The target is a DUF3168 domain-containing protein from Peribacillus.

Target sequence: MKDLEVPVMSALLNDEQIATLTKGNIHRWVVPQPENGQELEYPIIRVIEIDNYDGHYADNKATISEIPIQIDLWVQGDPSELQNLIDQNMKALHLTRIGVSSRYEPDTGAMRKIFRYKGQVSL

Starting binder sequence: SRLFRREAKELIEKFRRFVESGDYTREEMEELLFDAEDFLKELKSVRRKLKAAIESNEEYRKWFKRHYREIEVFIEELEELVERIRRVLR

In silico complex, binder last:
């Protein structure tokens, strides 16, 4: 099984515009909590592969397994520039966007964008 | 973890408000179920990644174990929530 998180993380971390906008605040799996009760610093990007996306029923032959990858973006303000940069990087990796959703978080004033992409992995 | 706590709290409080008020449609409760199950799937994916990291990475093992334990708590809370929602929809 190929790990799509590594190339996704590498692409995002190596993008100079993303690095500048996020100040390198890009994480796998969980977003670390600041010490001493400090507020989270925005923008934040988080990457995780989501288990058990099954596009195939019991197939007795070797099949391509779809691995959904989720990228969360939290931004206080307009997410459009980071959204476009993320999408450009994922297209360059040949990942297909399968969904985008948004949630406003009133406690922090952050817009959360949830992107889901698919890449195919040959078994 | 604060972001996971916030999402878990929002789902649990929405369920509580529905039950206490009785002011909800079946469709609204089904939507809550979908959201809770979707979040639970995400939490379980994070748990699997942390478990693998604990087994393979001695340098950061304590950090991974702390987060693993936190994720386990959220999974238990969301599993209970999902079960409660399903009972209402039955």
């Amino acid at each position: 099984m190929k790990d799509l998180e590594v190339p996704v993380m590498s692409a995002l971390l190596n993008d100079e515009q993303i690095a500048t906008l996020t100040k390198g605040n890009i994480h796998r799996w969980v977003v670390p909590q600041p010490e001493n009760g400090q507020e989270l610093e925005y923008p934040i990007i988080r990457v995780i592969e989501i288990d058990n996306y099954d596009g195939h029923y019991a197939d007795n032959k070797a099949t391509i397994s779809e691995i959904p990858i989720q990228i969360d973006l939290w931004v206080q303000g307009d997410p459009s520039e980071l959204q476009n940069l993320i999408d450009q990087n994922m297209k360059a990796l040949h990942l297909t966007r399968i969904g985008v959703s948004s949630r406003y978080e009133p406690d922090t004033g952050a817009m959360r964008k949830i992107f889901r992409y698919k890449g195919q992995v040959s078994l | 973890s604060r972001l996971f706590r916030r999402e878990a709290k929002e789902l649990i409080e929405k369920f509580r408000r529905f039950v206490e008020s009785g002011d909800y449609t079946r469709e609204e409760m089904e939507e809550l179920l979908f959201d809770a199950e979707d979040f639970l799937k995400e939490l379980k994916s994070v748990r699997r990644k942390l478990k693998a990291a604990i087994e393979s990475n001695e340098e950061y093992r304590k950090w991974f174990k702390r987060h693993y334990r936190e994720i386990e708590v959220f999974i238990e809370e969301l599993e209970e929530l999902v079960e409660r929602i399903r009972r209402v929809l039955r």

Every structure and binding outcome here is computed, not measured.

## Candidate 1

Problem: If I introduce Glu7His, Asp38Asn and Glu42Asn into the starting binder, our parent, does binding go down?

Solution: Yes, predicted binding drops sharply, and the candidate cannot be placed reliably. In the parent, Glu7 forms salt bridges with target Arg103 and Arg112, Asp38 with Arg116, and Glu42 with Arg46. Stripping so much negative charge from opposite these arginines probably costs attraction, though no single mutation can be blamed.

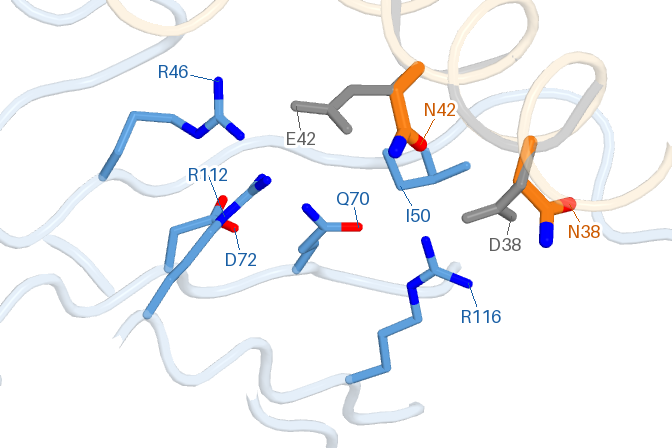
Glu42Asn and Asp38Asn overlaid on the parent's pose near target Arg46, Asp72 and Arg116, with old side chains gray, new ones orange and target residues blue. Throughout, dashed lines are the polar contacts of just the one model drawn; the text counts only contacts that most of the models share.

## Candidate 2

Problem: Would the Arg6Ala, Glu42His, Ala53Ile variant hurt the binder's grip on the target?

Solution: Yes, it is expected to weaken binding greatly, leaving no dependable pose. The mutations remove the charges pairing Arg6 with target Glu105 and Glu42 with target Arg46. They also add bulk where Ala53 rests against target Trp29. Lost attraction, crowding or both could be responsible.

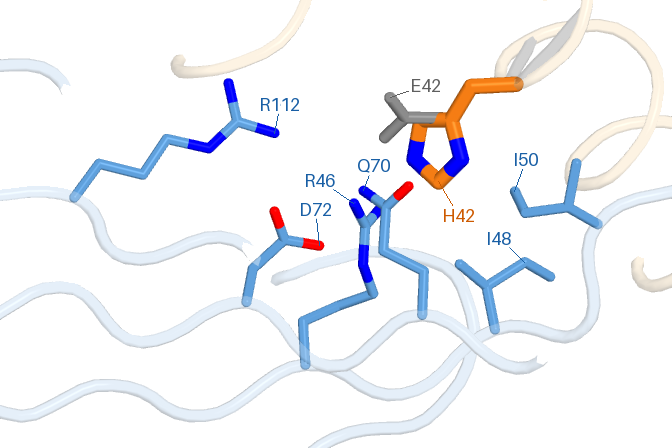
Glu42His overlaid on the parent's pose near target Arg46, Ile50 and Asp72.

## Candidate 3

Problem: Does Lys49Met make the binder–target association less stable?

Solution: Yes, the modelled association becomes far less stable, with no clear binding position. Lys49, in helix 2, lies against target Trp29 while forming salt bridges with target Glu5 and Glu49. Methionine offers a similarly long, greasy chain without the charge, suggesting that the positive tip matters.

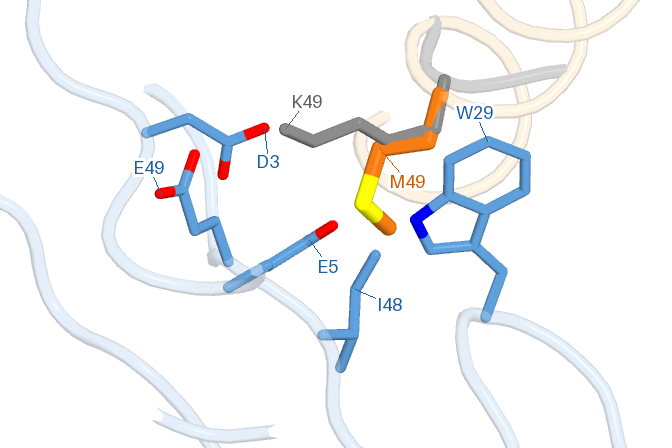
Lys49Met overlaid on the parent's pose near target Glu5, Trp29 and Glu49.

## Candidate 4

Problem: What happens to binding in the Phe4His variant?

Solution: It is predicted to fall steeply, and the pose becomes uncertain. Phe4, in helix 1, packs against target Val30. Histidine keeps a ring but is smaller and more polar, so it probably covers this nonpolar spot poorly.

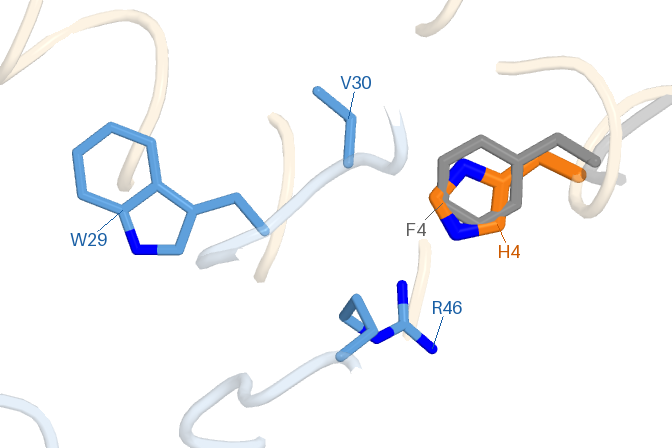
Phe4His overlaid on the parent's pose near target Trp29, Val30 and Arg46.

## Candidate 5

Problem: If I introduce Val46Thr, does binding go down?

Solution: Yes, computed binding drops a long way, with no convincing complex. Val46, in helix 2, sits against target Ile48. Threonine has nearly the same shape but trades a methyl for a hydroxyl, which is likely costly to bury against a hydrocarbon.

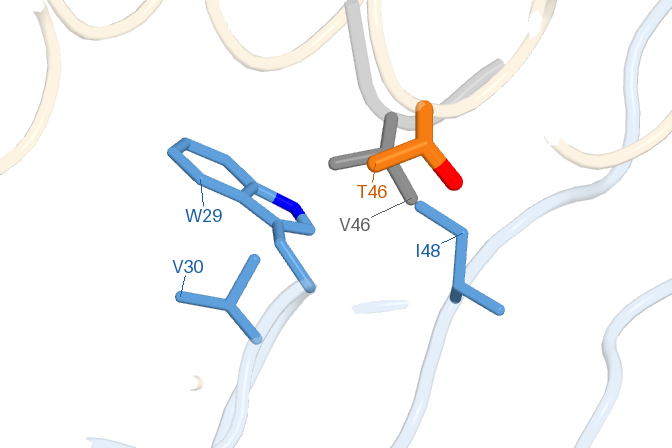
Val46Thr overlaid on the parent's pose near target Trp29, Val30 and Ile48.

## Candidate 6

Problem: Would Ser1His hurt the binder's grip?

Solution: Yes, predicted binding weakens badly, and the placement is unreliable. Ser1, at the start of the chain, only grazes target Val31 and Gln33. Such light contact does not explain so large a loss.

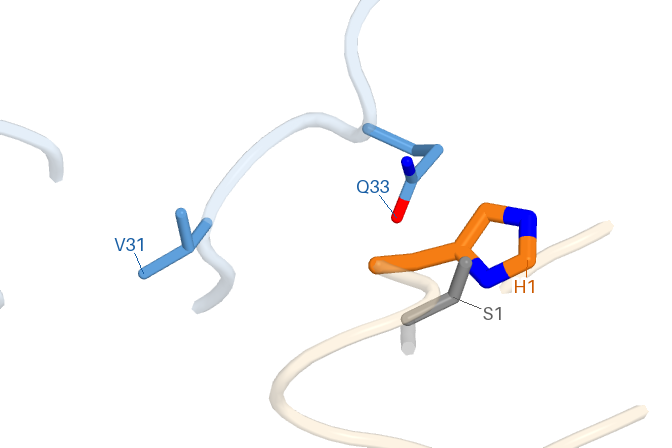
Ser1His near target Val31 and Gln33.

## Candidate 7

Problem: Do Leu3Ala, Asp35Glu and Lys41Tyr together make the association less stable?

Solution: Yes, it is expected to be much less stable, without a settled pose. Leu3 nestles among target Val31, Leu40 and Trp74, Lys41 leans on target Ile50, and Asp35 has no lasting partner. Shrinking Leu3 plausibly leaves a hydrophobic gap, but the other mutations may contribute.

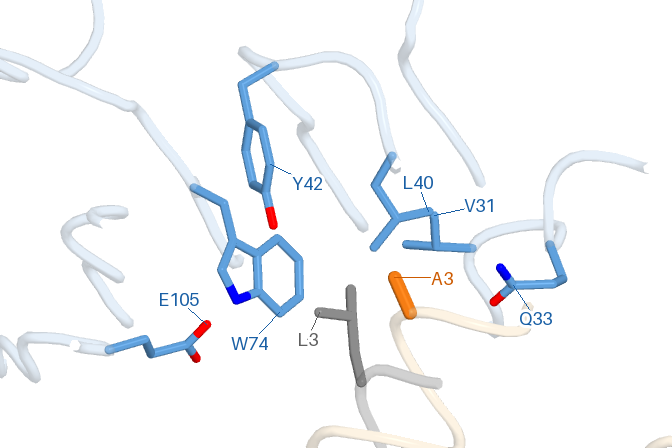
Leu3Ala overlaid on the parent's pose near target Val31, Leu40 and Trp74.

## Candidate 8

Problem: What happens to binding in the Glu42Thr variant?

Solution: Predicted binding goes up, and this candidate becomes the parent. Glu42, in helix 2, pairs with target Arg46 but also sits near the negative Asp72. Threonine gives up that salt bridge, stays against target Ile50 and hydrogen-bonds to Gln70. Elsewhere, binder Asp35 pairs with target Arg103, binder Glu10 approaches target Glu105, and binder Trp63 leaves target Val30.

Relieving the repulsion while gaining a hydrogen bond probably outweighs the losses. Asparagine and histidine also removed the charge, but accompanying mutations obscured their effects.

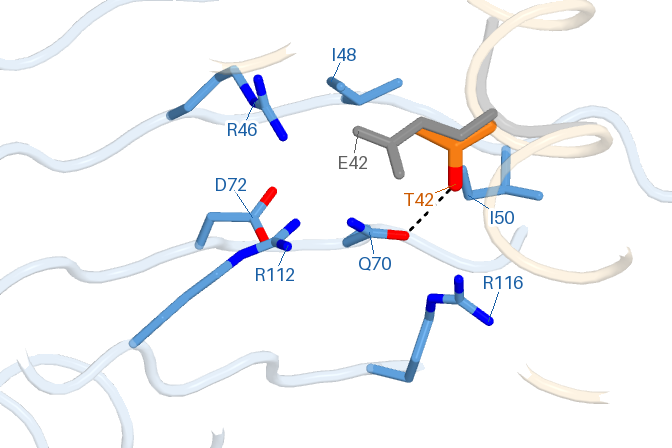
Glu42Thr near target Arg46, Ile50, Gln70 and Asp72.

## Candidate 9

Problem: If I introduce Arg6Pro, Lys41Leu and Ser45Thr, does binding go down?

Solution: Yes, modelled binding drops, so the parent stays. Leu41 extends the packing from target Ile50 to Tyr53 and His56, and Thr45 adds contact with Ile48. However, Pro6 loses arginine's salt bridge to target Glu105 and hydrogen bond to Tyr42, and binder Thr42 lets go of target Gln70. These losses, perhaps with proline straining helix 1, seem to outweigh the extra packing.

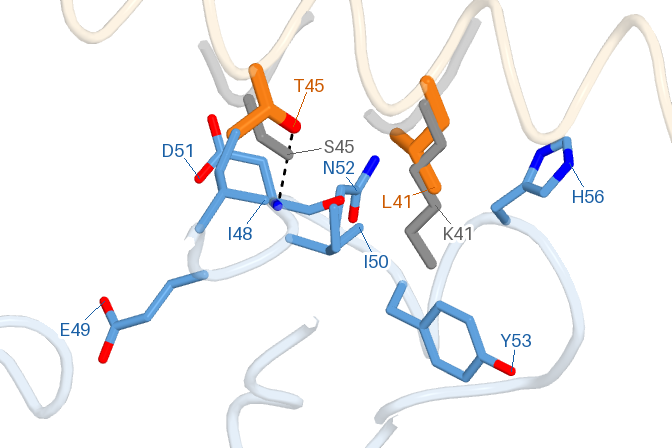
Ser45Thr and Lys41Leu near target Ile48, Ile50, Asp51, Tyr53 and His56.

## Candidate 10

Problem: Would Leu3Trp hurt the binder's grip?

Solution: Yes, it is predicted to weaken binding severely, with no trustworthy pose. Tryptophan is probably too large for leucine's place among target Val31, Leu40 and Trp74. Alongside the less clear-cut alanine result, this suggests a site that needs a medium-sized hydrophobic group.

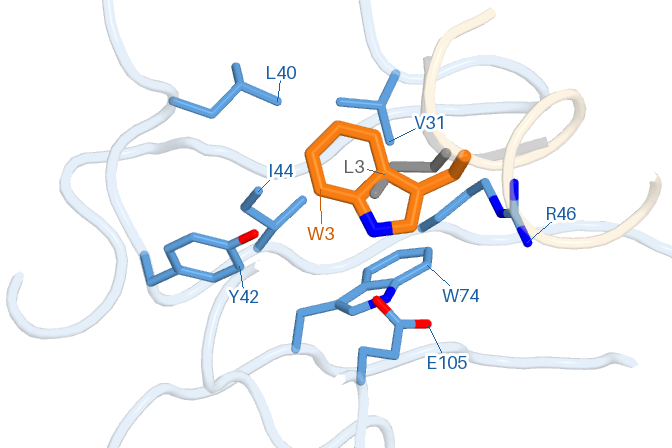
Leu3Trp near target Val31, Leu40, Ile44 and Trp74.

## Candidate 11

Problem: Does Glu10Leu make the association less stable?

Solution: No, computed stability is about the same, and the parent is kept. Leucine removes the negative charge that helix 1 holds near target Glu105 but finds no lasting contact of its own. That repulsion apparently costs little.

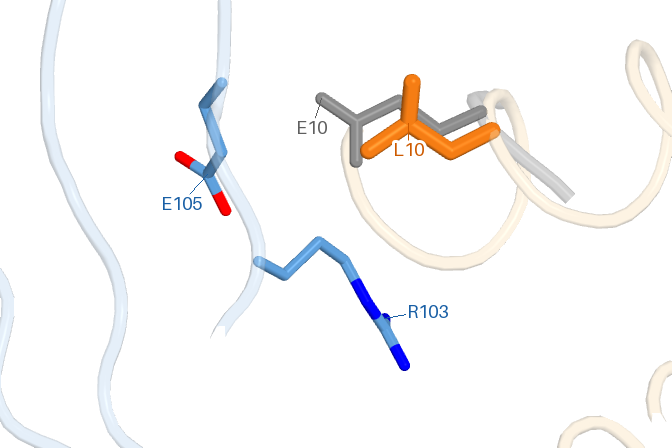
Glu10Leu near target Arg103 and Glu105.

## Candidate 12

Problem: What happens to binding in the Asp38Glu, Thr42Trp, Arg48Tyr variant?

Solution: It is expected to plunge, and no reliable complex emerges. Glu38 lengthens the acid that pairs with target Arg116, while Tyr48 cannot reproduce arginine's salt bridge to target Asp51. Trp42 puts a large ring where threonine fits against target Ile50 and Gln70. Any of these could contribute.

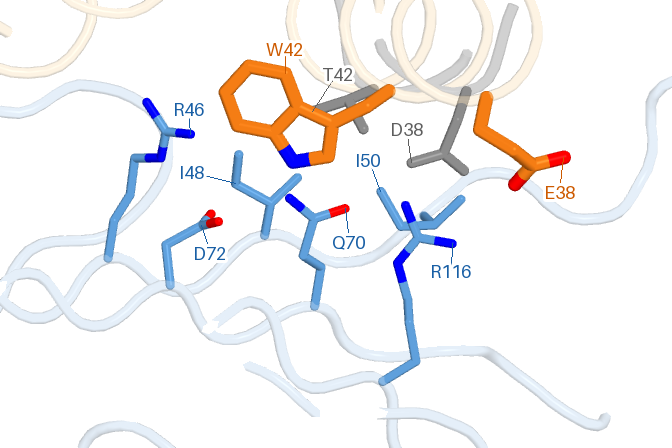
Thr42Trp and Asp38Glu overlaid on the parent's pose near target Ile50, Gln70 and Arg116.

## Candidate 13

Problem: If I introduce Glu7Ala, Glu10Leu and Phe39Glu, does binding go down?

Solution: No, predicted binding goes up, and all three mutations pass into the new parent. Ala7 surrenders the salt bridges to target Arg103 and Arg112, but binder Glu39 takes them over from helix 2, where phenylalanine had no steady contact. Leu10 brushes target Tyr104 and Pro106. Binder Lys9 gains a salt bridge to target Asp107, while the binder's Arg6 and Asp35 lose theirs to Glu105 and Arg103.

The arginines may be better served from position 39. Still, only Glu10Leu was tried alone, to little effect, so the credit belongs to the combination.

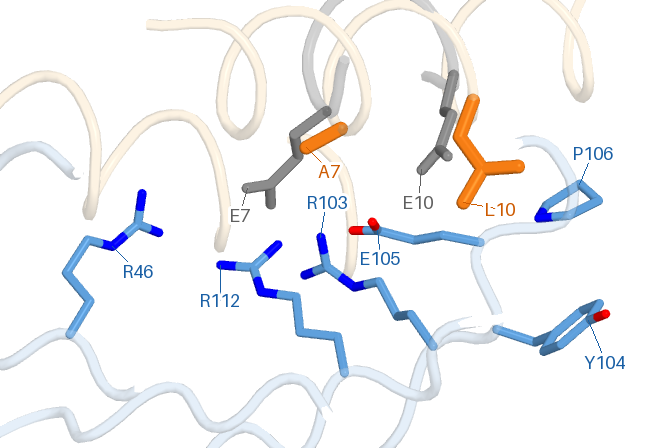
Glu10Leu and Glu7Ala near target Arg103, Tyr104, Pro106 and Arg112.

## Candidate 14

Problem: Would the Arg2Pro, Lys9Arg, Ser45Thr variant hurt the binder's grip?

Solution: No, modelled binding holds steady, and the parent is unchanged. Pro2 loses arginine's hydrogen bonds to target Gln33 and the Gln38 backbone, but packs against Pro32, Gln33 and Leu40. Arg9 loses the salt bridge to target Asp107. Thr45 keeps touching target Ile50 without serine's hydrogen bond to the Asp51 backbone. These polar contacts appear dispensable here, or their loss is offset.

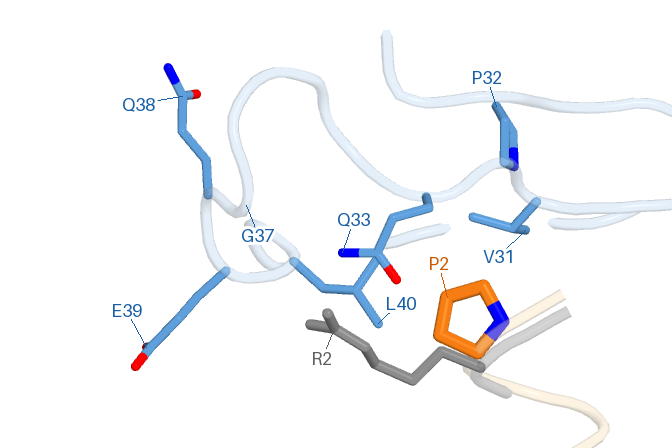
Arg2Pro near target Pro32, Gln33, Gln38 and Leu40.

## Candidate 15

Problem: Do Ala7Val, Glu39Lys and Arg48Lys make the association less stable?

Solution: Yes, the predicted association becomes far less stable, and its geometry is unresolved. Lys39 puts a positive charge where glutamate pairs with target Arg103 and Arg112, making repulsion the likeliest explanation. It is not isolated, since Val7 adds bulk near target Arg112 and Lys48 alters the partner of target Asp51.

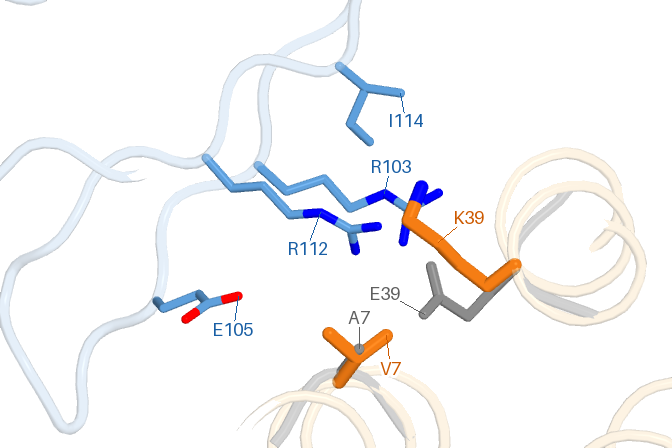
Glu39Lys and Ala7Val overlaid on the parent's pose near target Arg103 and Arg112.

## Candidate 16

Problem: What happens to binding with Lys9Arg alone?

Solution: It is predicted to stay put, so the parent remains. Arginine keeps the charge but not the salt bridge to target Asp107, and binder Arg6 loses its hydrogen bond to target Tyr42. As in candidate 14, the Asp107 pairing seems to contribute little.

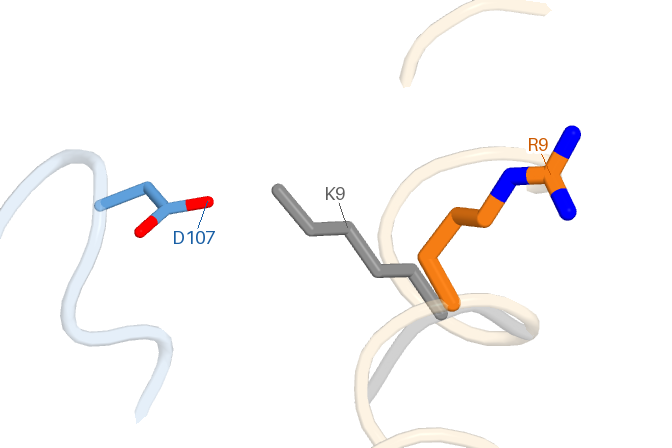
Lys9Arg near target Asp107.

## Candidate 17

Problem: If I introduce Ser45Asp, does binding go down?

Solution: Yes, computed binding drops heavily, leaving no credible pose. Ser45, in helix 2, touches target Ile50 and hydrogen-bonds to the Asp51 backbone. Neutral threonine was tolerated in candidate 14, so the trouble is probably a negative charge pressed against Ile50, near target Glu49 and Asp51.

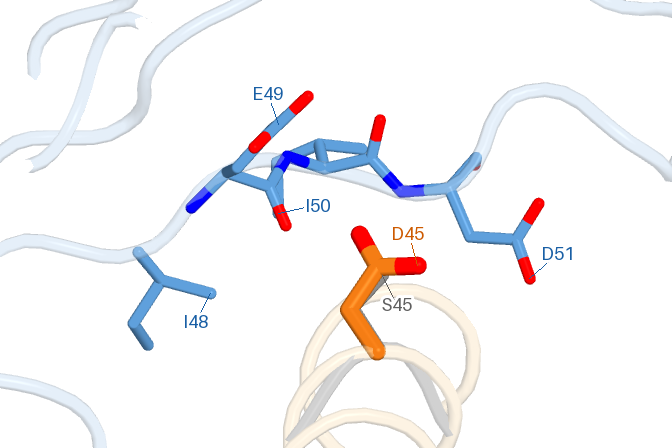
Ser45Asp overlaid on the parent's pose near target Glu49, Ile50 and Asp51.

## Candidate 18

Problem: Would Lys44Arg hurt the binder's grip?

Solution: No, binding is expected to hold steady, and the mutation is not kept. Lys44, in helix 2, has no lasting target contact, and arginine only skims target Asp51. A conservative swap at the rim apparently changes little.

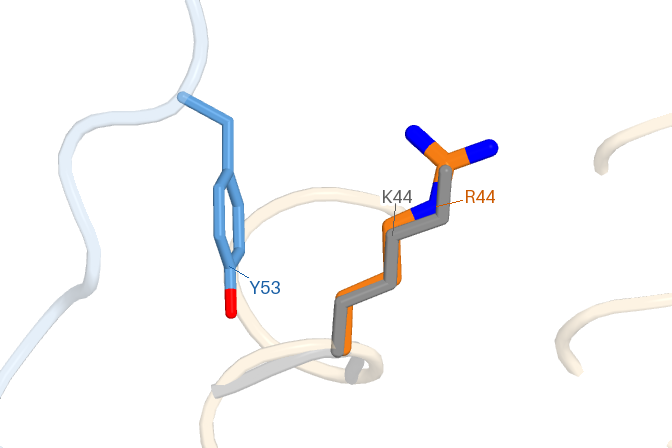
Lys44Arg near target Tyr53.

## What the predictions favor

The best design is candidate 13, carrying Glu7Ala, Glu10Leu, Phe39Glu and Glu42Thr. It is predicted to bind far better than the starting binder, with a confidently modelled interface.

Final binder sequence: SRLFRRAAKLLIEKFRRFVESGDYTREEMEELLFDAEDELKTLKSVRRKLKAAIESNEEYRKWFKRHYREIEVFIEELEELVERIRRVLR

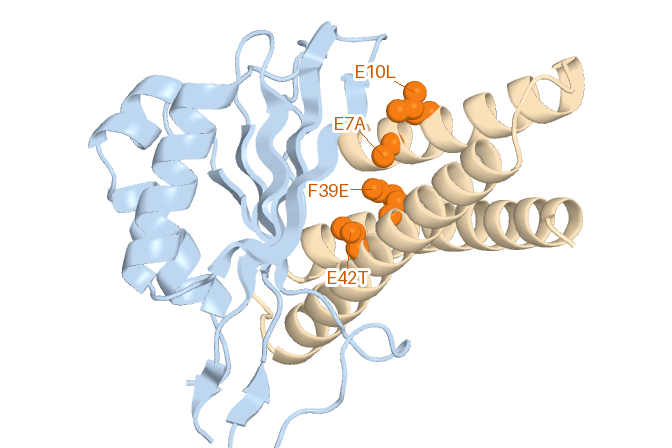
The final complex, with the target pale blue, the binder pale orange and side chains that differ from the start as orange spheres.

The predictions favor closely fitted hydrophobic side chains. Binder position 3 suits leucine among target Val31, Leu40, Ile44 and Trp74. Position 46 suits valine against target Trp29 and Ile48, and position 4 prefers phenylalanine to histidine.

Along helix 2, they favor complementary charges: acids at 38 and 39 facing target Arg103, Arg112 and Arg116, and lysine at 49 reaching target Glu5 and Glu49. Arg48 pairs with target Asp51, though it was never changed alone. Small, neutral hydroxyl side chains suit the positions between, with threonine at 42 for target Gln70 and serine at 45 beside target Ile50.

Binder positions 9, 10 and 44 tolerate the swaps tried. The predictions argue against tryptophan at 3, polarity at 4 or 46, an acid at 42 or 45, losing the charge at 49, histidine at 1 and, less certainly, a positive charge at 39.